# A helical minibinder against a DUF7079 protein

An isoleucine sits in a surface loop of the target, between a glycine and a leucine, with a serine just beyond. The target is a DUF7079 domain-containing protein from Saccharophagus degradans, and the sequence here may be one domain of it. The binder is a helical miniprotein of 72 residues. Every structure and outcome below is a model's prediction, not an experimental measurement.

Target: MLSNEEIDKRFPVWKAMSDLFLDTDLQESDYKFIANTVLKSGYSPREINSILWQEVLLGVGDNLRCIAGEWAGFNPVWLKHRMLDVLACEQKTLGAGGILSAATLVEITQKEWLKVCRFLPKEHAEAMQPPPIYSESGLKRLWKCWFSV

Starting binder: SREIEIFDRLVERYVRADAGAAEAAERAIRDYLREHPDVRAAYKARVEGHPGNFSRRLRLFLNLAFENLDAQ

Modelled complex:
Amino acid sequence: MLSNEEIDKRFPVWKAMSDLFLDTDLQESDYKFIANTVLKSGYSPREINSILWQEVLLGVGDNLRCIAGEWAGFNPVWLKHRMLDVLACEQKTLGAGGILSAATLVEITQKEWLKVCRFLPKEHAEAMQPPPIYSESGLKRLWKCWFSV
Amino acid sequence: SREIEIFDRLVERYVRADAGAAEAAERAIRDYLREHPDVRAAYKARVEGHPGNFSRRLRLFLNLAFENLDAQ
């Protein structure tokens, strides 16, 4: 359970990283903005990796699996509650419509994160570690969190 | 082009896939692109020339498939 102070520290990072999952093209300035937010956060590269892969991806990766997803930005109040639900492992609803497979979503997220890492110290690219489960059983377990109703 | 028409249907099936069908639809697309380099080249040109005709999700998937096959 995160304290309110930790939530306040983490929310700017959640918000910036969530842009990677918007249904709109990102420009170099968008990747730079995400990188600057990460640098200002004070989180280590390992902590940033964990926030991306274990929190933000699980919370909003589903937006890339909708026919008409958010494109202008996630509502801040909704996003905060969504991230808290992910941390509590109580997410029951995933998006409807077309869905990238879990493996494809992970691979896309890696490639997009590396674009952010171009504007970060090299330790961030070096610390990147996608979900540790690479078997079909492991992907199915991660997928259950994303596809719970 | 009959091959392009077939591929158009694979893409449409993928766009409409639910969670249970997404992985199979992706596999079908990757397999078809592997077997039909001319369709791969044509669709790559379509995505680059008319990105607004494709959702970001679809562009991300197709470009991933193109990149992986081009690396082989």
């Amino acid at each position: 359970m995160l304290s309110n102070e930790e939530i306040d520290k983490r929310f700017p990072v959640w918000k910036a990283m969530s842009d990677l999952f918007l249904d709109t093209d990102l420009q170099e300035s968008d990747y730079k903005f995400i990188a600057n937010t990460v640098l200002k956060s004070g989180y280590s590269p390992r902590e940033i990796n964990s926030i991306l892969w274990q929190e933000v991806l699980l919370g909003v990766g589903d937006n890339l699996r909708c026919i008409a997803g958010e494109w202008a930005g996630f509502n801040p109040v909704w996003l905060k509650h969504r991230m808290l639900d992910v941390l509590a492992c109580e997410q029951k609803t995933l998006g409807a419509g077309g869905i990238l497979s879990a493996a494809t979503l992970v691979e896309i997220t890696q490639k997009e994160w590396l674009k952010v890492c171009r504007f970060l110290p090299k330790e961030h690219a070096e610390a990147m570690q996608p979900p540790p489960i690479y078997s079909e059983s492991g992907l199915k377990r991660l997928w259950k969190c994303w596809f719970s109703v | 082009s009959r091959e392009i028409e077939i591929f158009d249907r694979l893409v449409e099936r993928y766009v409409r896939a639910d969670a249970g069908a997404a992985e199979a639809a992706e596999r079908a697309i990757r397999d078809y692109l592997r077997e039909h380099p001319d369709v791969r080249a044509a669709y790559k040109a379509r995505v680059e020339g008319h990105p607004g005709n494709f959702s970001r999700r679809l562009r991300l998937f197709l470009n991933l498939a193109f990149e992986n096959l081009d690396a082989q």

The site comprises that loop (G98 to S101), the helix carrying T104, E107, I108 and K111, an acidic loop (L22 to D25), and the stretch from L64 to I67. Each step makes substitutions in the binder and is compared with the baseline, the best design up to that point.

## Helix 2 and the target's serine loop

Step 1 makes E23Y and E26R in helix 2. Binder E23 only grazes target S101, while E26 lies against target S101 and T104, hydrogen bonding to both and to the S101 backbone. The pair is predicted to be deleterious. The model cannot place the variant with confidence, so there are no new contacts to read. A carboxylate accepts hydrogen bonds from hydroxyls and backbone amides, whereas arginine is a donor. That mismatch may be the cause, though the tyrosine could contribute.

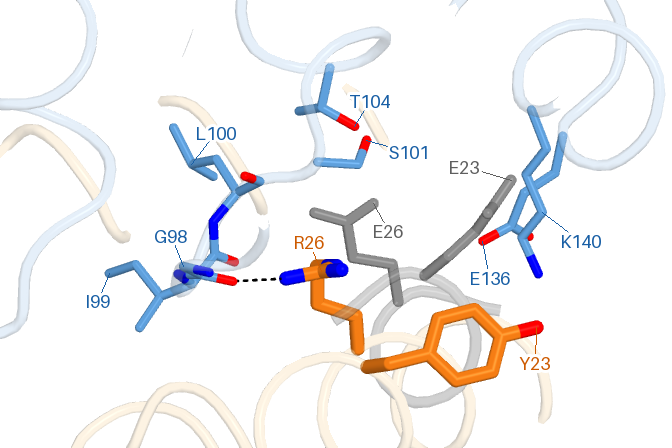
E26R and E23Y near target I99, L100, S101 and T104, with old side chains in gray, new ones in orange and target residues in blue. Throughout, dashed lines are the polar contacts of just the one model drawn; the text counts only contacts that most of the models share.

Step 2 combines E26K with E67Q. Binder E26 has its bonds to target S101 and T104, and E67, in helix 4, forms a salt bridge with target K111. Predicted affinity decreases, and no reliable binding mode emerges. Lysine cannot accept hydrogen bonds and glutamine lacks the charge for a salt bridge, so either substitution could be responsible.

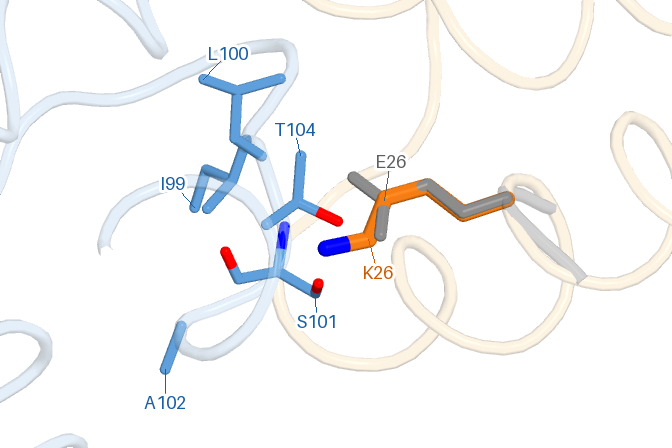
E26K beside target L100, S101 and T104, with the variant laid onto the earlier design's pose.

In step 3, A22E and E26Y replace an alanine resting against target I99 and the glutamate bonded to S101 and T104. This variant is less likely to bind, by the model, and its position on the target is uncertain. A charge is probably a poor neighbor for isoleucine, and a bulky phenol a poor replacement for a carboxylate.

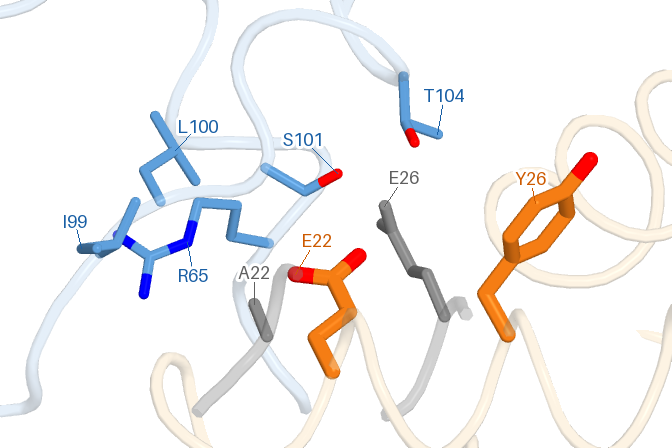
A22E and E26Y with target R65, I99, L100, S101 and T104.

Step 4 tries A19V and R30D, also in helix 2. Binder A19 has no consistent contact with the target, and R30 just brushes target T104. The substitutions are predicted to diminish binding, leaving no dependable model of the complex. The old contacts are too sparse to explain this.

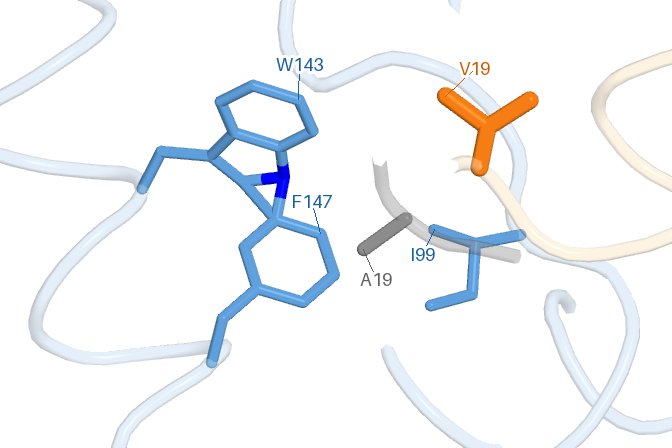
A19V near target I99, W143 and F147, with the variant superimposed on the earlier design's pose.

Step 5 pairs E26Q with E67A, changing the binder's partner for target S101 and T104 and its partner for K111. The result is predicted to be damaging, and the docking is again unresolved. Glutamine keeps the shape of glutamate but trades one acceptor oxygen for a donor and loses the charge, which may matter here. The loss of the K111 salt bridge is an equally available explanation.

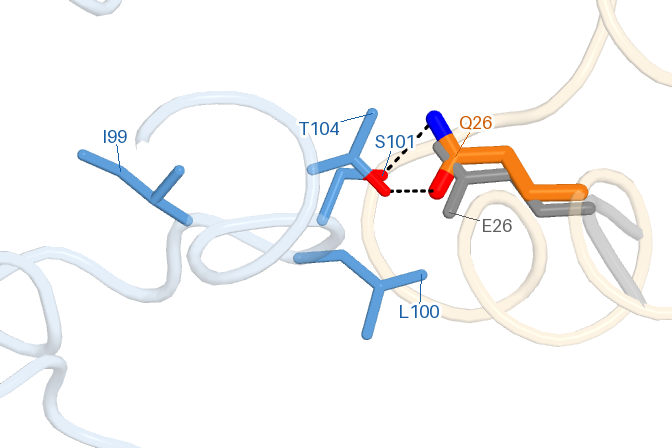
E26Q next to target I99, L100, S101 and T104.

## Helices 1 and 3 and the rim of the interface

Step 6 introduces R13A in helix 1 and G49D in helix 3, where neither original residue touches the target steadily. The pair is predicted to be beneficial and becomes the baseline. The new residues make no steady contact either, but the interface shifts elsewhere. Binder Y14 gains a hydrogen bond to the backbone of target L100, while R56 loses its bond to the backbone of target L20 and its contact with target L26. The effect is presumably indirect, perhaps through helix stability or a more negative overall charge, and cannot be assigned to either substitution.

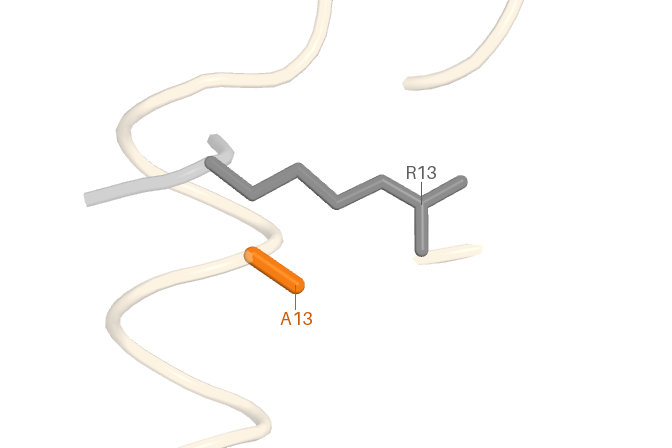
R13A, with no target residue close enough to be drawn.

Step 7 makes V15Y and E26N. Binder V15, in helix 1, makes only glancing contact with target I99, and E26 still bonds to S101 and T104. Predicted affinity decreases sharply, with no trustworthy placement of the binder. Asparagine is shorter than glutamate and uncharged, so it may fail to reproduce those bonds, while tyrosine may crowd the loop.

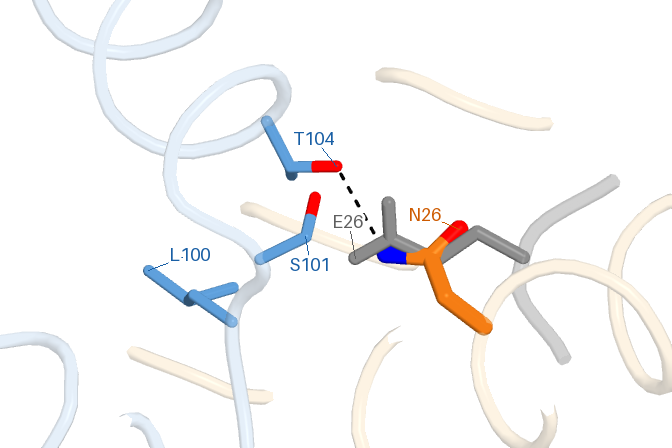
E26N facing target L100, S101 and T104.

## Helix 4 and its neighbors across the site

Step 8 tests Y14F with R56S. Binder Y14 leans on target I99 and bonds to the L100 backbone. R56, in helix 4, lies against target T24, bonds to the backbones of L22 and T24, and forms salt bridges with D25 and E112. The combination is predicted to be deleterious. F14 touches target I99 and L100 without the hydrogen bond, S56 touches D23 and T24 with none of arginine's polar bonds, and binder R57 loses contact with target L100. Serine may be too small to cover the acidic loop, although the missing tyrosine hydroxyl could also count.

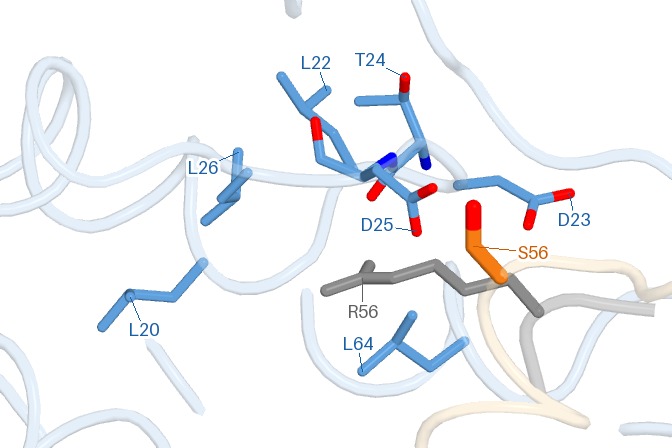
R56S beside target L22, D23, T24, D25 and L64.

Step 9 moves along helix 4 with L64R and E67V. Binder L64 sits against target E107 and K111, and E67 pairs with that same lysine. The variant is much less likely to bind, by the model, which settles on no clear arrangement. Together the substitutions remove a negative charge and add a positive one beside K111, so repulsion is a plausible cause, along with lost leucine packing.

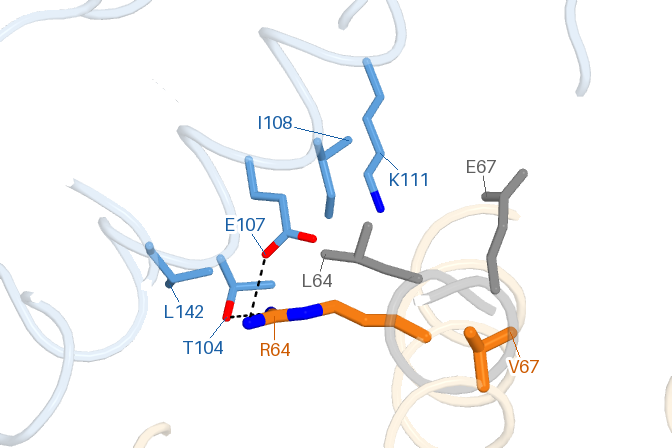
L64R and E67V against target T104, E107, I108 and K111.

In step 10, A17S accompanies E26Y. Binder A17 is a loop residue lightly touching target G98 and I99, and E26 is the hydrogen bond partner of S101 and T104. These substitutions are predicted to be severely damaging, and the complex is poorly defined. Tyrosine at 26 has now lost ground alongside different companions, which points toward it without clearing the serine.

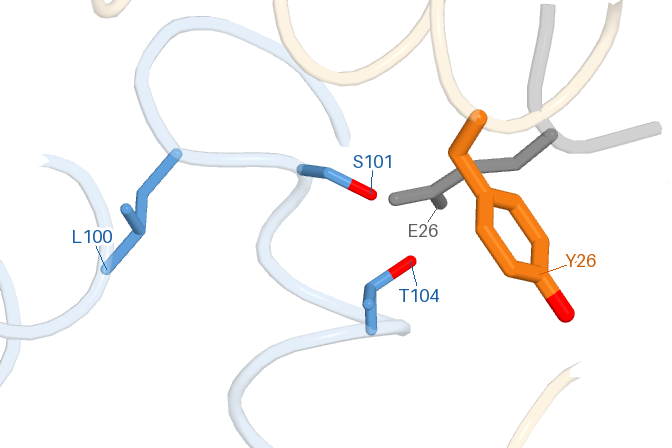
E26Y with target L100, S101 and T104.

Step 11 makes A22I and L60I. In this baseline, binder A22 contacts target S101, and L60, in helix 4, contacts target I108. The pair is predicted to diminish binding greatly and yields no credible docked structure. Both positions stay hydrophobic, so shape is the likelier issue. Isoleucine branches next to the backbone, which suits a helix less well than alanine or leucine and puts bulk in a different place.

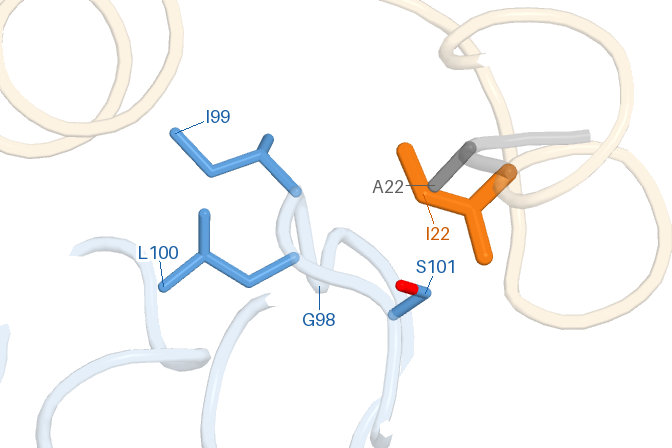
A22I near target G98, I99, L100 and S101.

Step 12 is R56G alone, removing the side chain that bonds to the backbones of target L22 and T24 and pairs with D25 and E112. Predicted affinity decreases, and the model is unsure where the binder sits. The loss belongs to position 56. Glycine likely leaves the acidic loop uncovered and may also loosen the helix.

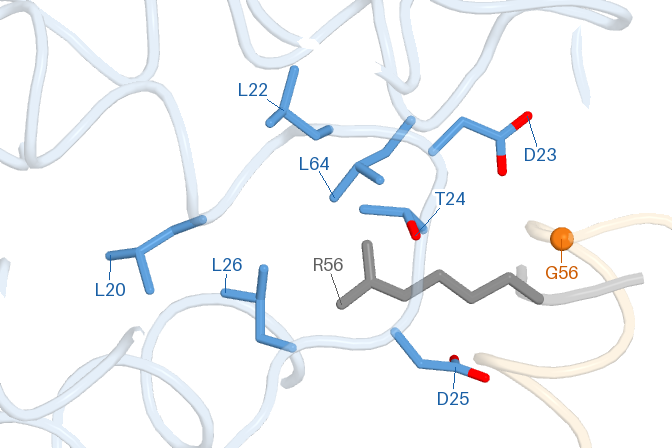
R56G at the target loop of L22, D23, T24 and D25.

Step 13 is another single substitution, R57P. Binder R57 bonds to the backbone of target C66 and lies against I67, I99 and L100. The change is predicted to boost binding substantially, and it is carried into the baseline. P57 keeps the contacts with target I99 and L100 and adds R65, giving up the C66 bond and the I67 contact. A compact nonpolar ring probably suits the hydrophobic loop better than a long, charged chain. Proline usually disrupts helices, but this position appears to be near the start of helix 4, where it can fit and stiffen the backbone.

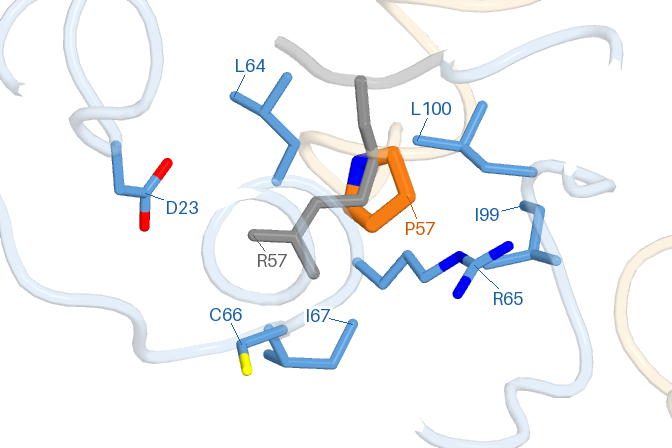
R57P among target R65, C66, I67, I99 and L100.

Step 14 combines E26I and R56K. Binder E26 retains its bonds to target S101 and T104. R56 now lies against target D23 and T24, pairs with D23 and D25, and bonds to the L22 and T24 backbones. The variant is predicted to be strongly deleterious, with no convincing placement. Isoleucine offers no side-chain hydrogen bonds, and lysine keeps arginine's charge but not its broad, flat end. Their effects cannot be separated.

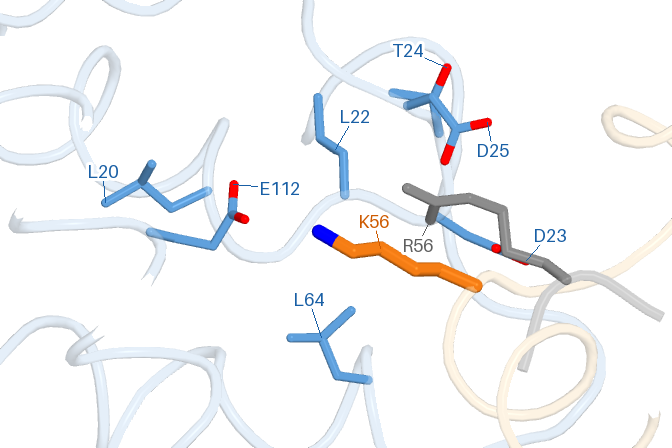
R56K with target L22, D23, T24, D25 and E112.

Step 15 makes Y14F and R56F, replacing the tyrosine that meets target I99 and the L100 backbone, and the arginine bonded into the acidic loop. The pair is predicted to be neutral, so the baseline stays. F14 touches target L100, F56 spreads across target D23, T24, D25 and L64, and binder S55 gains contact with target I67. Neither the tyrosine's hydrogen bond nor the arginine's charge seems essential in this background. Step 8 also carried Y14F, so the contrast suggests that a large, flat group at 56 compensates where serine cannot, although the baselines differ by R57P.

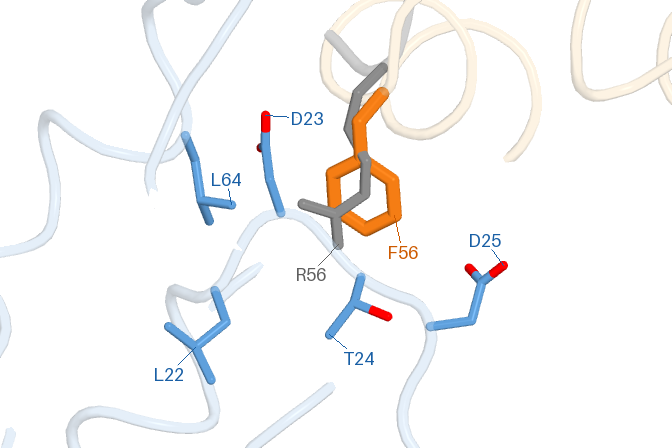
R56F beside target D23, T24, D25 and L64.

## Helix 2 and the target's loop isoleucine

Step 16 introduces A22L and D70E. Binder A22 touches target S101, while D70, in helix 4, has no lasting target contact. The pair is predicted to be advantageous and is kept. L22 reaches target I99 as well as S101, and E70 still makes no steady contact. Added hydrophobic packing is the likelier reason, and leucine may supply it without the awkward branching of the isoleucine in step 11. Neither substitution is tested alone, however.

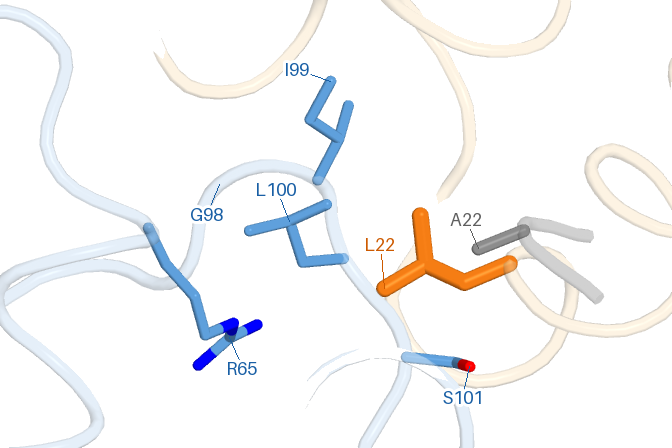
A22L next to target G98, I99, L100 and S101.

## The whole interface

The best design overall carries R13A, A22L, G49D, R57P and D70E. Its predicted binding is far better than that of the starting binder, and the model is confident in its interface.

Final binder: SREIEIFDRLVEAYVRADAGALEAAERAIRDYLREHPDVRAAYKARVEDHPGNFSRPLRLFLNLAFENLEAQ

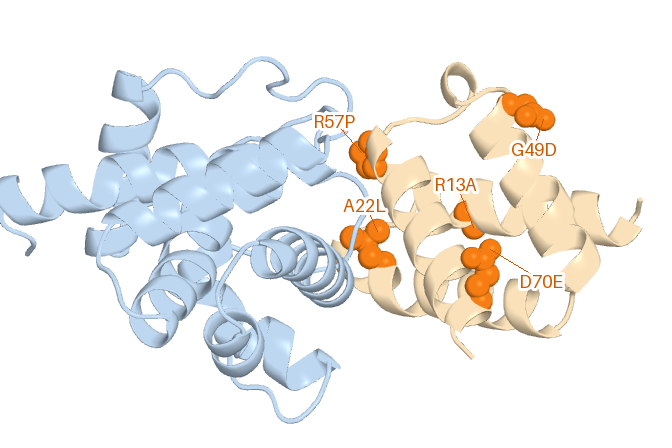
The final complex, with the target in pale blue, the binder in pale orange and side chains that differ from the start as orange spheres.

The predictions favor hydrophobic cover for target I99 and L100, supplied by binder Y14, L22, P57 and L58. Proline at 57 has the clearest support, since it gives a large predicted gain on its own. Beside this patch they favor glutamate at binder position 26, hydrogen bonded to target S101 and T104. Every variant replacing it fares worse, whether with a basic, amide, aromatic or aliphatic residue, though each also carries another substitution.

At binder position 56 the model prefers a large side chain with a flat end over the target's acidic loop: arginine, or phenylalanine as tested with Y14F. Further along helix 4, the favored design keeps L60 against target L64, its own L64 against target E107 and K111, E67 paired with K111, and N68 bonded to E107.

The predictions argue against glycine at 56 and, on the weaker evidence of paired substitutions, against serine there, losing the carboxylate at 26 or 67, adding positive charge beside target K111, and placing isoleucine at binder positions 22 and 60.